A protein surface that mixes lysines and arginines with small nonpolar residues poses two chemical problems at once. Its charges need partners to make up for the water they lose on binding, and its nonpolar patches need side chains that fit them closely. The site here, on a GIY-YIG catalytic domain-containing protein from Arthrobacter, was such a surface, and the binder was an antibody Fv. The structures and outcomes below were all computed, so experiments might tell a different story.

Target sequence: MNDLKWTATAPASKAWKAMPFAPGIYKIYLTGALPKDANWPAELAPLKRGDLLYVGKATNLRSRAKHHAVQTSKSTLRRSLAAILGLQAQWHGKSAHPRLTDVDEEVLSAWIVANLGMAFAVVDDLEPVAALEDAMREELCPPLNRDGRTPEQLHVSEAAGASQRNALRDKG

Starting Fv: VH: EVKLEESGGGLVQPGGSMKLSCAASGFTFSDSEMDWVRQSPEKGLEWVAEIEDESLNYATNYAESVKGRFTISRDDSRSVVYLQMNNLKPEDTGIYYCTGGVFEYWGQGTTLTVSS VL: DIVLTQSPASLAVSLGQRATISCRASESENDGNGLLINWFQQKAGQPPKFLIYATSYLISGVPARFSGSGSGTDFSLIIHPVEEDDTAVYFCQQLLWDPVTFGGGTKLEIK

Backbone model:
Amino acid sequence: MNDLKWTATAPASKAWKAMPFAPGIYKIYLTGALPKDANWPAELAPLKRGDLLYVGKATNLRSRAKHHAVQTSKSTLRRSLAAILGLQAQWHGKSAHPRLTDVDEEVLSAWIVANLGMAFAVVDDLEPVAALEDAMREELCPPLNRDGRTPEQLHVSEAAGASQRNALRDKG
Amino acid sequence: EVKLEESGGGLVQPGGSMKLSCAASGFTFSDSEMDWVRQSPEKGLEWVAEIEDESLNYATNYAESVKGRFTISRDDSRSVVYLQMNNLKPEDTGIYYCTGGVFEYWGQGTTLTVSS
Amino acid sequence: DIVLTQSPASLAVSLGQRATISCRASESENDGNGLLINWFQQKAGQPPKFLIYATSYLISGVPARFSGSGSGTDFSLIIHPVEEDDTAVYFCQQLLWDPVTFGGGTKLEIK
Repeated sequence: MNDLKWTATAPASKAWKAMPFAPGIYKIYLTGALPKDANWPAELAPLKRGDLLYVGKATNLRSRAKHHAVQTSKSTLRRSLAAILGLQAQWHGKSAHPRLTDVDEEVLSAWIVANLGMAFAVVDDLEPVAALEDAMREELCPPLNRDGRTPEQLHVSEAAGASQRNALRDKG
Repeated sequence: EVKLEESGGGLVQPGGSMKLSCAASGFTFSDSEMDWVRQSPEKGLEWVAEIEDESLNYATNYAESVKGRFTISRDDSRSVVYLQMNNLKPEDTGIYYCTGGVFEYWGQGTTLTVSS
Repeated sequence: DIVLTQSPASLAVSLGQRATISCRASESENDGNGLLINWFQQKAGQPPKFLIYATSYLISGVPARFSGSGSGTDFSLIIHPVEEDDTAVYFCQQLLWDPVTFGGGTKLEIK
């Protein structure tokens, strides 16, 4: 489509506040490392700095960035990372998705700031962006998206999902 | 239409106290961080305090120059944010703006003058 | 704290010409890497008005004659062509690193 002008954000806990209140596409990449005891499949290569982890689109970049930065119940990225990092899910109120304890939410948020980077591009229309997002997922195969993964990367989703399902089973 | 309307400014002696209020409408107040920013000819625009929404546990933060003397608070049921100012100093003189939506919305300001 | 230094303090520009306003961020523990700058316009007797997010993104409704650019520690607001309605003081701001800080302002006058 149009050439997108990507803007990288600083790895700061409040970086979501600097995001435009506008539709767009974004990508999330590794700037640090997973801990050695993370739930990462042994058959996959270790992640390295600069690896693309997630691609997304949003009708509101600021709201979506806030979800990823601080709200586990509204962020598939956070839920996947929580499972990979071994943080336990909890159910609260009417939420369709679990959250973490307040302490673990802060731990995850701090880890994200220390270990992830984000870039965004503002767009006028999300329809062409959906095709671009799909193409990026298929070409680059980011391991934390549900779509566009290689067969090897499906084990990441299965391991993360199994960890969360086991946590729910043990509690109920 | 977004509206932010500050009130409570005036003349006060050094060491005195004042409470500012800001009534908000036209946006989802409970999802917005709220800030106070002051302006004087000598210092220009100076951020004073913030209060987060419920998703960040209503956390507050303050400029070092006002920490311990000023208290920001909010009442989501009334869509109002407050600034309690104690032990006022002449350098606190200025126009105080209420802002919302991460500095997207601004009120007209209310003037505080700290002078003997 | 990240100190934002604007230059010039004031400038006078003829109608239709280009105005360039500079904002320079101090070095900090993070050296200003990834810093994003917002720009505000303040007309006499009015509160600040948001113009530009994230260094270069215009707020909806802001005329295309406004543009922002920069990276690292050096940022600019450009107004071209300048119109009479642009008489104002312009402020840069950063909010990524605590505390939120503003530049000292640049007064633009139309000759």

Binder residues are marked HC (heavy chain) or LC (light chain), and unmarked residues belong to the target. Numbering is sequential along each chain, without an antibody numbering scheme.

In the starting model, HC E33, HC E50 and HC E52 formed salt bridges with K17, HC E50 and LC D98 with K14, and HC D53 with K66. CDR-H3 met R62, while the light chain lay against the stretch from A10 to P20 and reached V122. This design was the first baseline, the best so far on which each candidate was built and against which it was compared.

## Candidate 1: LC W97F

LC W97, in CDR-L3, rested against A10 and A12. With LC W97F, the design was predicted to bind more tightly and became the baseline. Phenylalanine touched the same two alanines. A smaller ring may have fitted them more comfortably, but the contacts did not explain the gain.

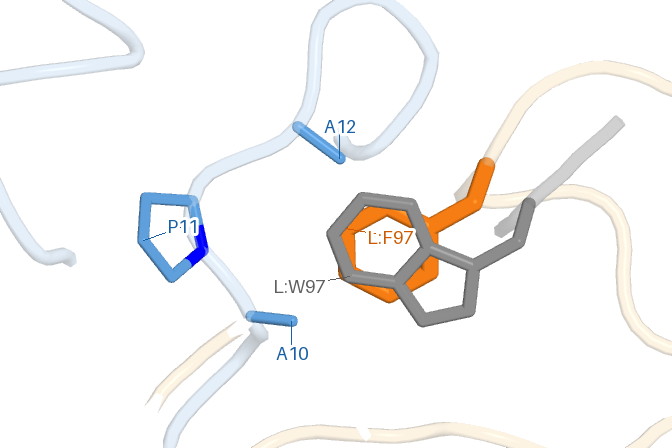
LC W97F beside target A10, P11 and A12, with the old side chain in gray, the new one in orange and the target's residues in blue. Each close-up shows one of several predicted models, with close polar atoms joined by dashes; the description keeps to bonds found in a majority of the models.

## Candidate 2: LC N33L

LC N33, in CDR-L1, only grazed A10. The LC N33L mutant underperformed in silico and was set aside. Leucine did pack against A10, but neighboring LC G34 lost its backbone hydrogen bond to that residue. One small nonpolar contact was perhaps too little compensation.

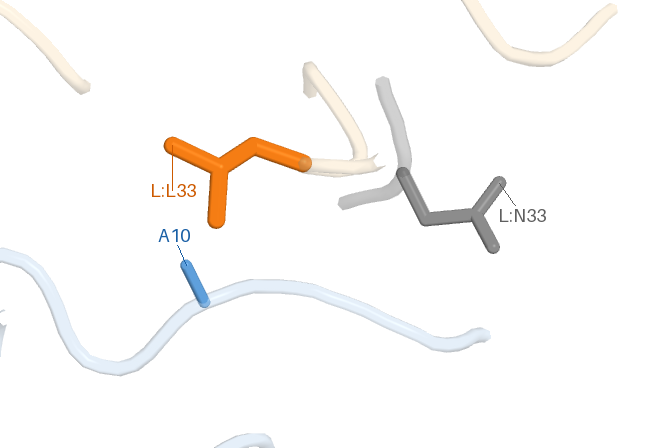
LC N33L near target A10, with the old binder laid onto the new pose.

## Candidate 3: HC G101N and LC G32L

In the baseline, HC G101 of CDR-H3 made only slight contact with R62, and LC G32 of CDR-L1 had no steady partner. Mutating them to asparagine and leucine gave a design that outperformed the baseline in silico, and both mutations were carried forward.

HC N101 made a backbone hydrogen bond to R62, while LC L32 still had no consistent contact. Replacing glycines restricts a loop's flexibility, which may have helped, but the two contributions could not be separated.

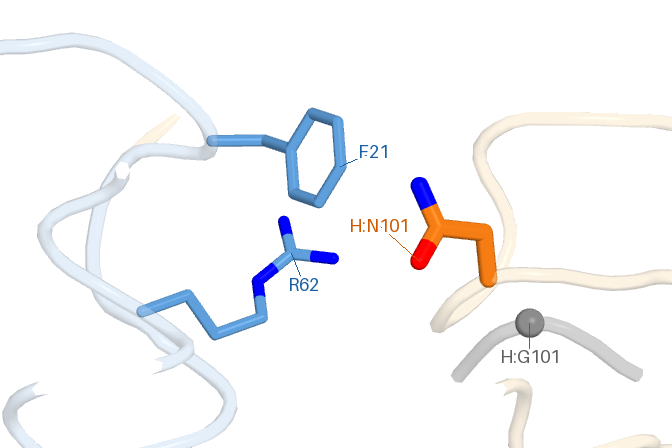
HC G101N with target F21 and R62.

## Candidate 4: LC N33L and LC F97W

LC N33 now had no steady contact with the target, and LC F97 lay against A12. This candidate tried leucine at LC 33 again and returned LC 97 to tryptophan. Binding was predicted to be tighter, and it became the baseline.

LC L33 now packed against T9, A10, P11 and T31, and LC W97 against P11. LC L32 reached T31, LC D31 formed a salt bridge with R49, and HC N101 gained a hydrogen bond to R62. In exchange, HC E33 stopped packing on K17, and the HC E50–K14 salt bridge and LC G34–A10 hydrogen bond were lost.

CDR-L1 appeared to have settled into a broader fit. The leucine that had hurt in candidate 2 probably depended on its surroundings, which now included LC L32 and LC W97, though neither of this candidate's mutations could take the credit alone.

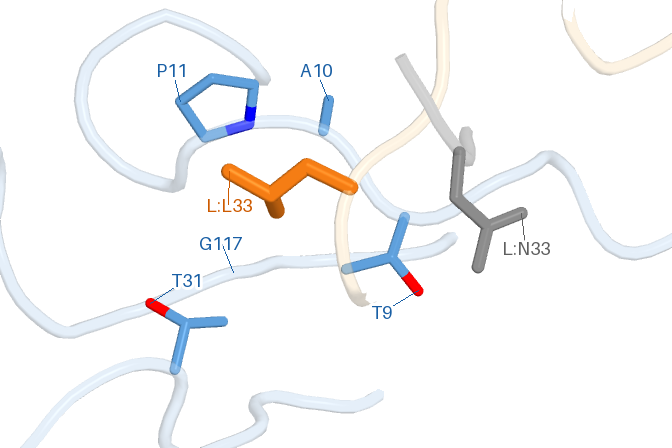
LC N33L among target T9, A10, P11, T31 and G117, with the old binder laid onto the new pose.

## Candidate 5: HC L56I

HC L56, in CDR-H2, lay against W16, K66 and V70. HC L56I left predicted binding about the same, so the baseline stood. Isoleucine kept all three contacts, suggesting that this patch accepted either branching pattern in a nonpolar side chain of that size.

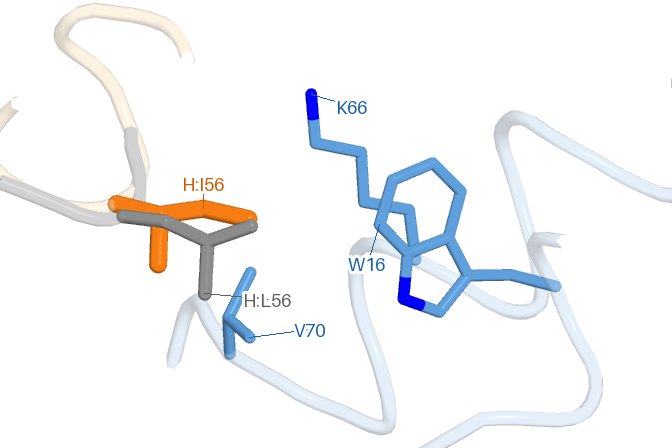
HC L56I against target W16, K66 and V70.

## Candidate 6: HC E33Q and HC E104D

HC E33, in CDR-H1, formed a salt bridge with K17, whereas HC E104, in CDR-H3, had no steady target contact. Changed to glutamine and aspartate respectively, they gave a design predicted to bind much more weakly, which was dropped.

HC Q33 held K17 with only a hydrogen bond. HC D104 gained a salt bridge with R62, but HC N101 lost both its hydrogen bond to R62 and its packing on F21, and HC V102 left K17. The missing charge, the disturbed CDR-H3 or both could have outweighed some new light-chain contacts.

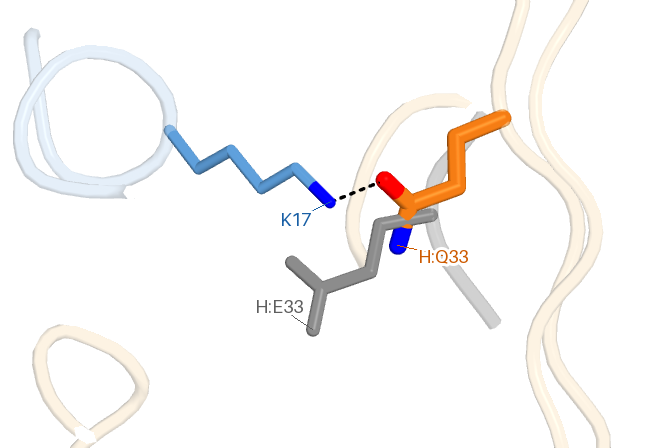
HC E33Q next to target K17.

## Candidate 7: HC S55T

HC S55, in CDR-H2, was hydrogen-bonded to K66. HC S55T performed about as well as the baseline in silico and was not adopted. Threonine packed against K66 and Q71 in place of the hydrogen bond, apparently an even trade.

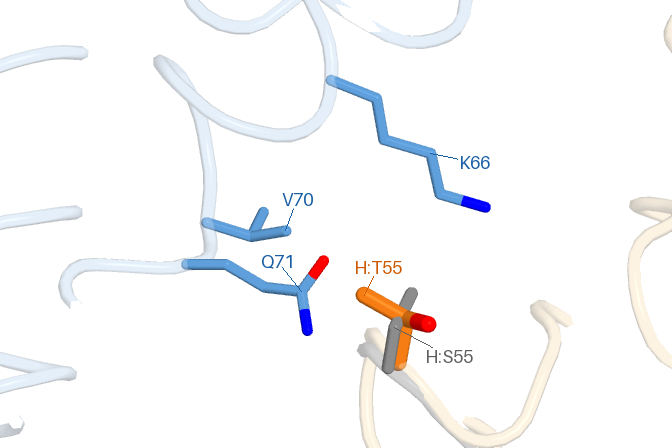
HC S55T with target K66, V70 and Q71.

## Candidate 8: HC L56I and HC E104D

Two earlier mutations were combined here, at HC L56, which touched W16, K66 and V70, and at HC E104, which had no steady partner. The pair underperformed badly in silico and was discarded.

HC I56 kept its contacts and had been neutral alone, which pointed to HC E104D. Again the aspartate paired with R62 while HC N101 lost its hydrogen bond there. LC G34 also lost a backbone hydrogen bond to T9. The new salt bridge seemed to displace a more useful arrangement.

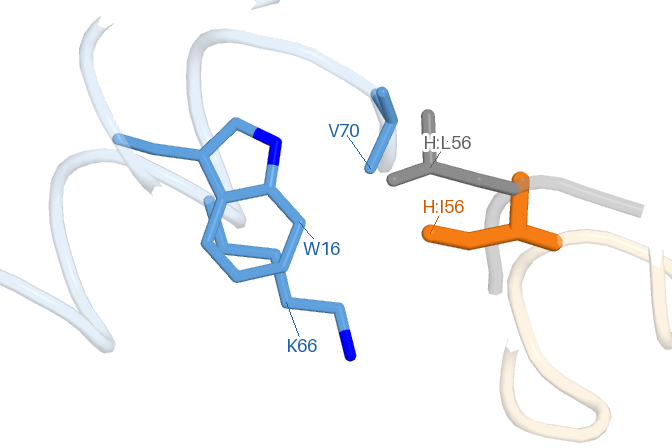
HC L56I beside target W16, K66 and V70.

## Candidate 9: HC L56I and LC V100I

The isoleucine replacement for HC L56, on the W16, K66 and V70 patch, was next paired with a mutation of LC V100, a CDR-L3 residue with no steady target contact. Predicted binding was essentially unchanged, and the baseline was kept. HC I56 touched W16 and K66 but not V70. LC I100 remained unengaged, so its extra carbon presumably had little to act on.

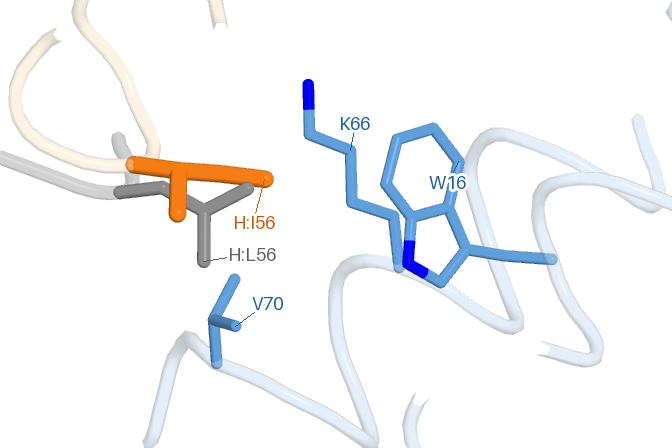
HC L56I and the target residues W16, K66 and V70.

## Candidate 10: LC D31Q and LC L33Y

In CDR-L1, LC D31 paired with R49, and LC L33 packed against T9, A10, P11 and T31. Glutamine and tyrosine at these positions led to much weaker predicted binding, and neither was kept.

The pose shifted. LC Q31 found no steady partner, and LC Y33 touched only T9 and A10. LC L32 came off T31, HC L56 off W16 and HC N101 off F21. Losing the charge and introducing a bulky ring could each have unseated the loop.

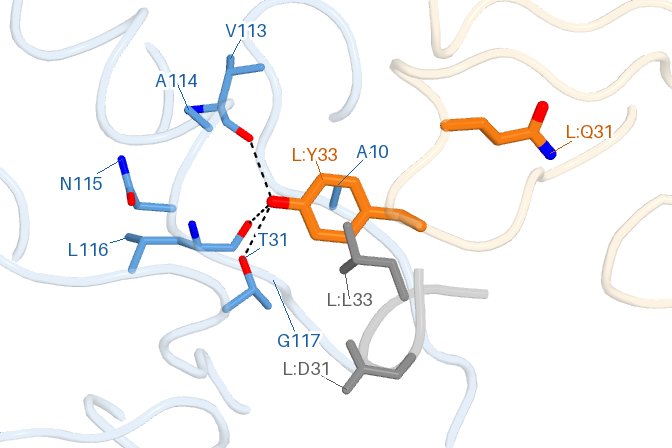
LC L33Y and LC D31Q with target A10, T31 and V113 to G117.

## Candidate 11: HC S55T and HC E104D

Threonine again replaced HC S55, the hydrogen-bond partner of K66, and aspartate replaced the unengaged HC E104. This design fell far below the baseline in silico and was rejected.

HC T55 packed on K66 and Q71, as it had when neutral alone. HC D104 once more bridged to R62, while HC N101 lost its hold on R62 and F21, and HC L56 left W16. With two individually neutral partners giving the same result, HC E104D was the likely cause.

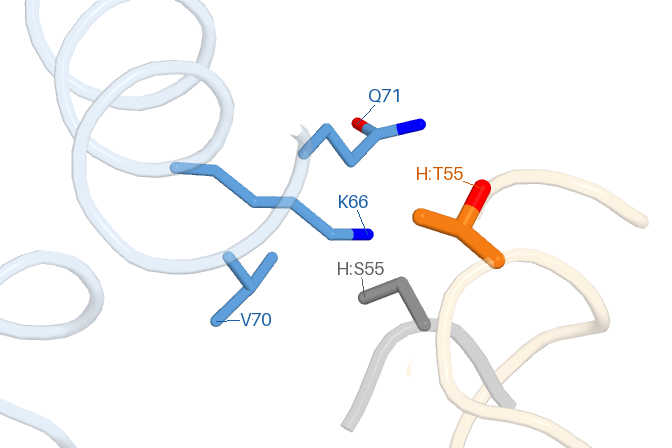
HC S55T near target K66, V70 and Q71.

## Candidate 12: HC L56V and LC L36A

Two leucines were shortened: HC L56, against W16, K66 and V70, and LC L36 of CDR-L1, against T7 and A8. The candidate was predicted to bind far more weakly and went no further. It could not be placed reliably on the target, so there were no new contacts to interpret. Removing nonpolar bulk from two separate patches was a plausible cause, with neither mutation isolated.

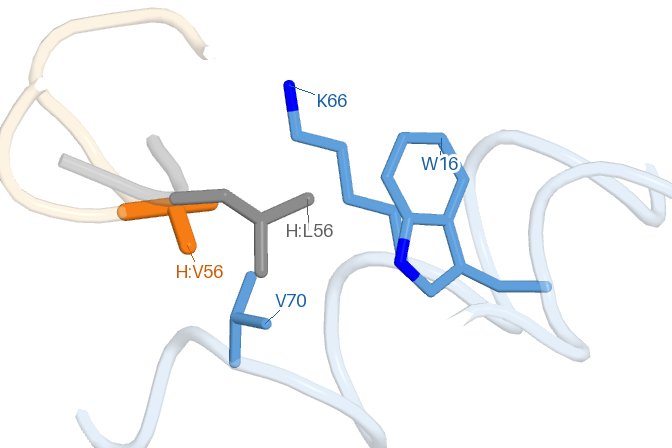
HC L56V with target W16, K66 and V70.

## Candidate 13: HC V102W and LC Y57Q

HC V102, in CDR-H3, packed against K17 and R62. LC Y57, in CDR-L2, lay against K5 and V122 and hydrogen-bonded to their backbones. With tryptophan and glutamine in their places, the design underperformed severely in silico and was not retained. Its binding pose was too uncertain to read. Tryptophan may have crowded the space by K17 and R62, or glutamine may have failed to replace tyrosine's ring and hydroxyl.

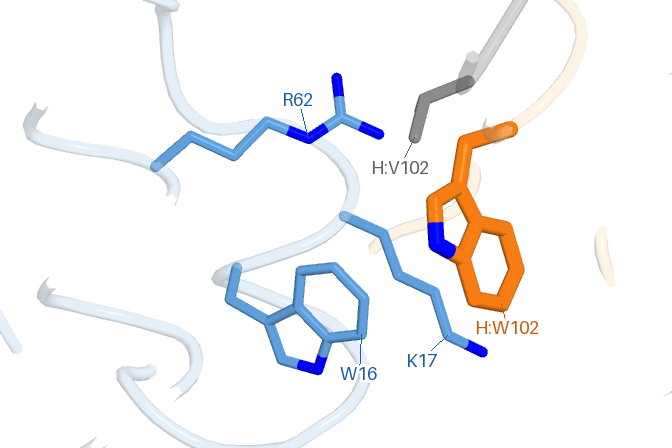
HC V102W with target W16, K17 and R62.

## Candidate 14: HC V102A and LC D31E

Here HC V102, against K17 and R62, was shortened, and LC D31, the partner of R49, was lengthened. Predicted binding was much weaker, leaving the baseline in place.

HC A102 hardly reached K17 or R62. LC E31 kept the negative charge but had no steady contact, while LC L32 lost R49 and LC L33 lost T9 and P11. Charge alone apparently did not secure the salt bridge, although the cost could not be divided between the mutations.

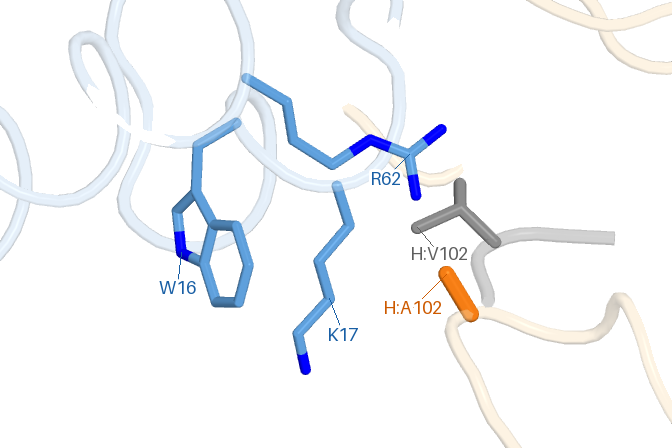
HC V102A beside target W16, K17 and R62.

## Candidate 15: LC D31N and LC L32G

LC D31 formed the salt bridge with R49, and adjacent LC L32 packed against T31, R49 and G50. The asparagine and glycine version underperformed by a wide margin in silico and was dropped.

LC N31 hydrogen-bonded to the backbone of A114 instead, and LC G32 had no steady contact. LC L33 lost P11, and the HC L56–W16 and HC N101–R62 contacts also disappeared. Removing both grips on R49 probably loosened the wider interface.

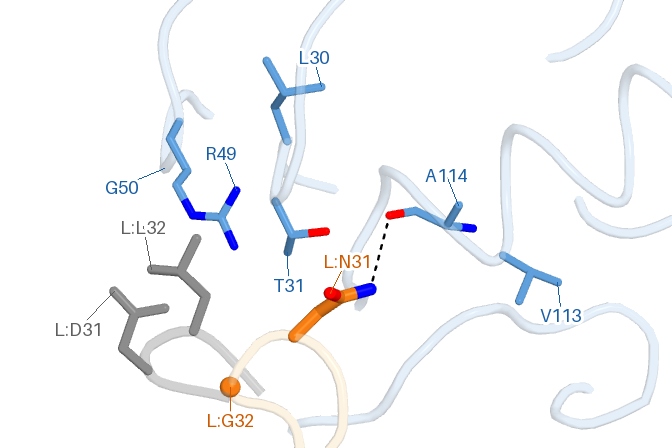
LC L32G and LC D31N with target L30, T31, R49, G50, V113 and A114.

## Candidate 16: LC D31N and LC L95V

Asparagine again replaced LC D31, the partner of R49, and valine replaced LC L95, a CDR-L3 residue lying against K17. The design was predicted to bind much more weakly, and the baseline stood.

LC V95 touched K17 and A18, but LC N31 had no steady partner. LC L32, although unmutated, lost T31 and R49, and HC N101 lost its hydrogen bond to R62. This suggested that the aspartate helped position CDR-L1, though it was never mutated alone.

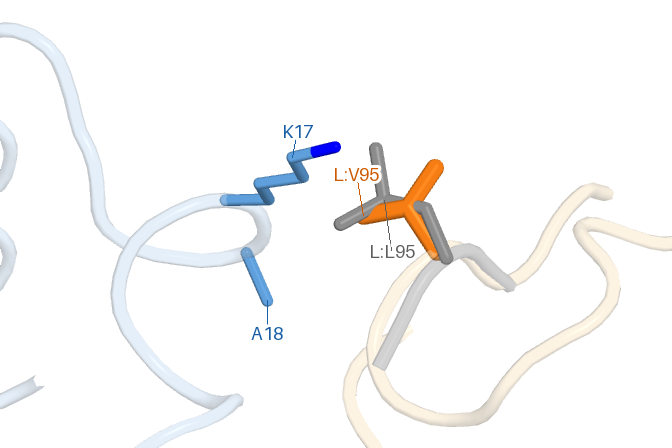
LC L95V near target K17 and A18, with the old binder laid onto the new pose.

## The resulting design and the site's preferences

Candidate 4 was the best design overall. It differed from the start by HC G101N, LC G32L and LC N33L, with LC W97 restored. It was predicted to bind far more tightly than the starting Fv, and its interface was modelled with confidence.

Final Fv: VH: EVKLEESGGGLVQPGGSMKLSCAASGFTFSDSEMDWVRQSPEKGLEWVAEIEDESLNYATNYAESVKGRFTISRDDSRSVVYLQMNNLKPEDTGIYYCTGNVFEYWGQGTTLTVSS VL: DIVLTQSPASLAVSLGQRATISCRASESENDLLGLLINWFQQKAGQPPKFLIYATSYLISGVPARFSGSGSGTDFSLIIHPVEEDDTAVYFCQQLLWDPVTFGGGTKLEIK

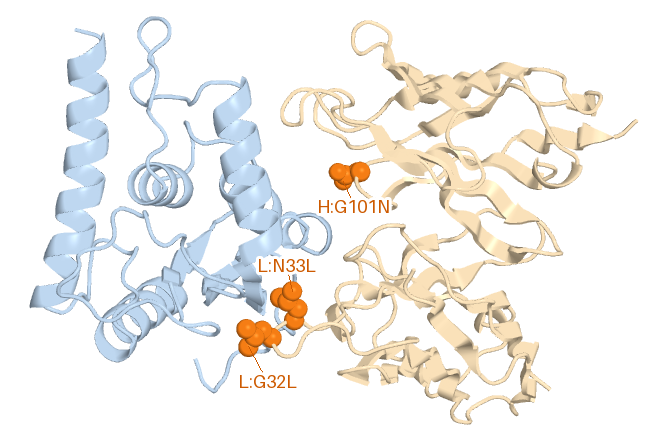
The whole final complex, with the target in pale blue, the binder in pale orange and the side chains that differ from the start as orange spheres.

The predictions favored a design with acidic partners for the target's basic residues: HC E33, HC E50 and HC E52 for K17, HC D53 for K66, LC D98 for K14 and LC D31 for R49. Most were never varied, but every candidate that changed LC D31, even to glutamate, lost its salt bridge and fared much worse, always alongside a second mutation. At R62, the favored arrangement was a hydrogen bond from neutral HC N101, with a medium-sized nonpolar residue, HC V102, packed alongside.

The favored nonpolar contacts came from leucines at LC 32 and LC 33, covering T9 to P11, T31, R49 and G50, with LC W97 on P11. LC L36 covered T7 and A8, and LC Y57 supplied packing and hydrogen bonds at K5 and V122. There was some latitude for leucine or isoleucine at HC 56, serine or threonine at HC 55, and valine or isoleucine at LC 100.

The clearest mutation to avoid was HC E104D, whose added salt bridge repeatedly came with much weaker predicted binding. On the less direct evidence of paired mutations, the predictions also disfavored neutralizing HC E33, shrinking the interface leucines, putting tyrosine at LC 33, replacing LC Y57 with glutamine, and making HC V102 much larger or smaller.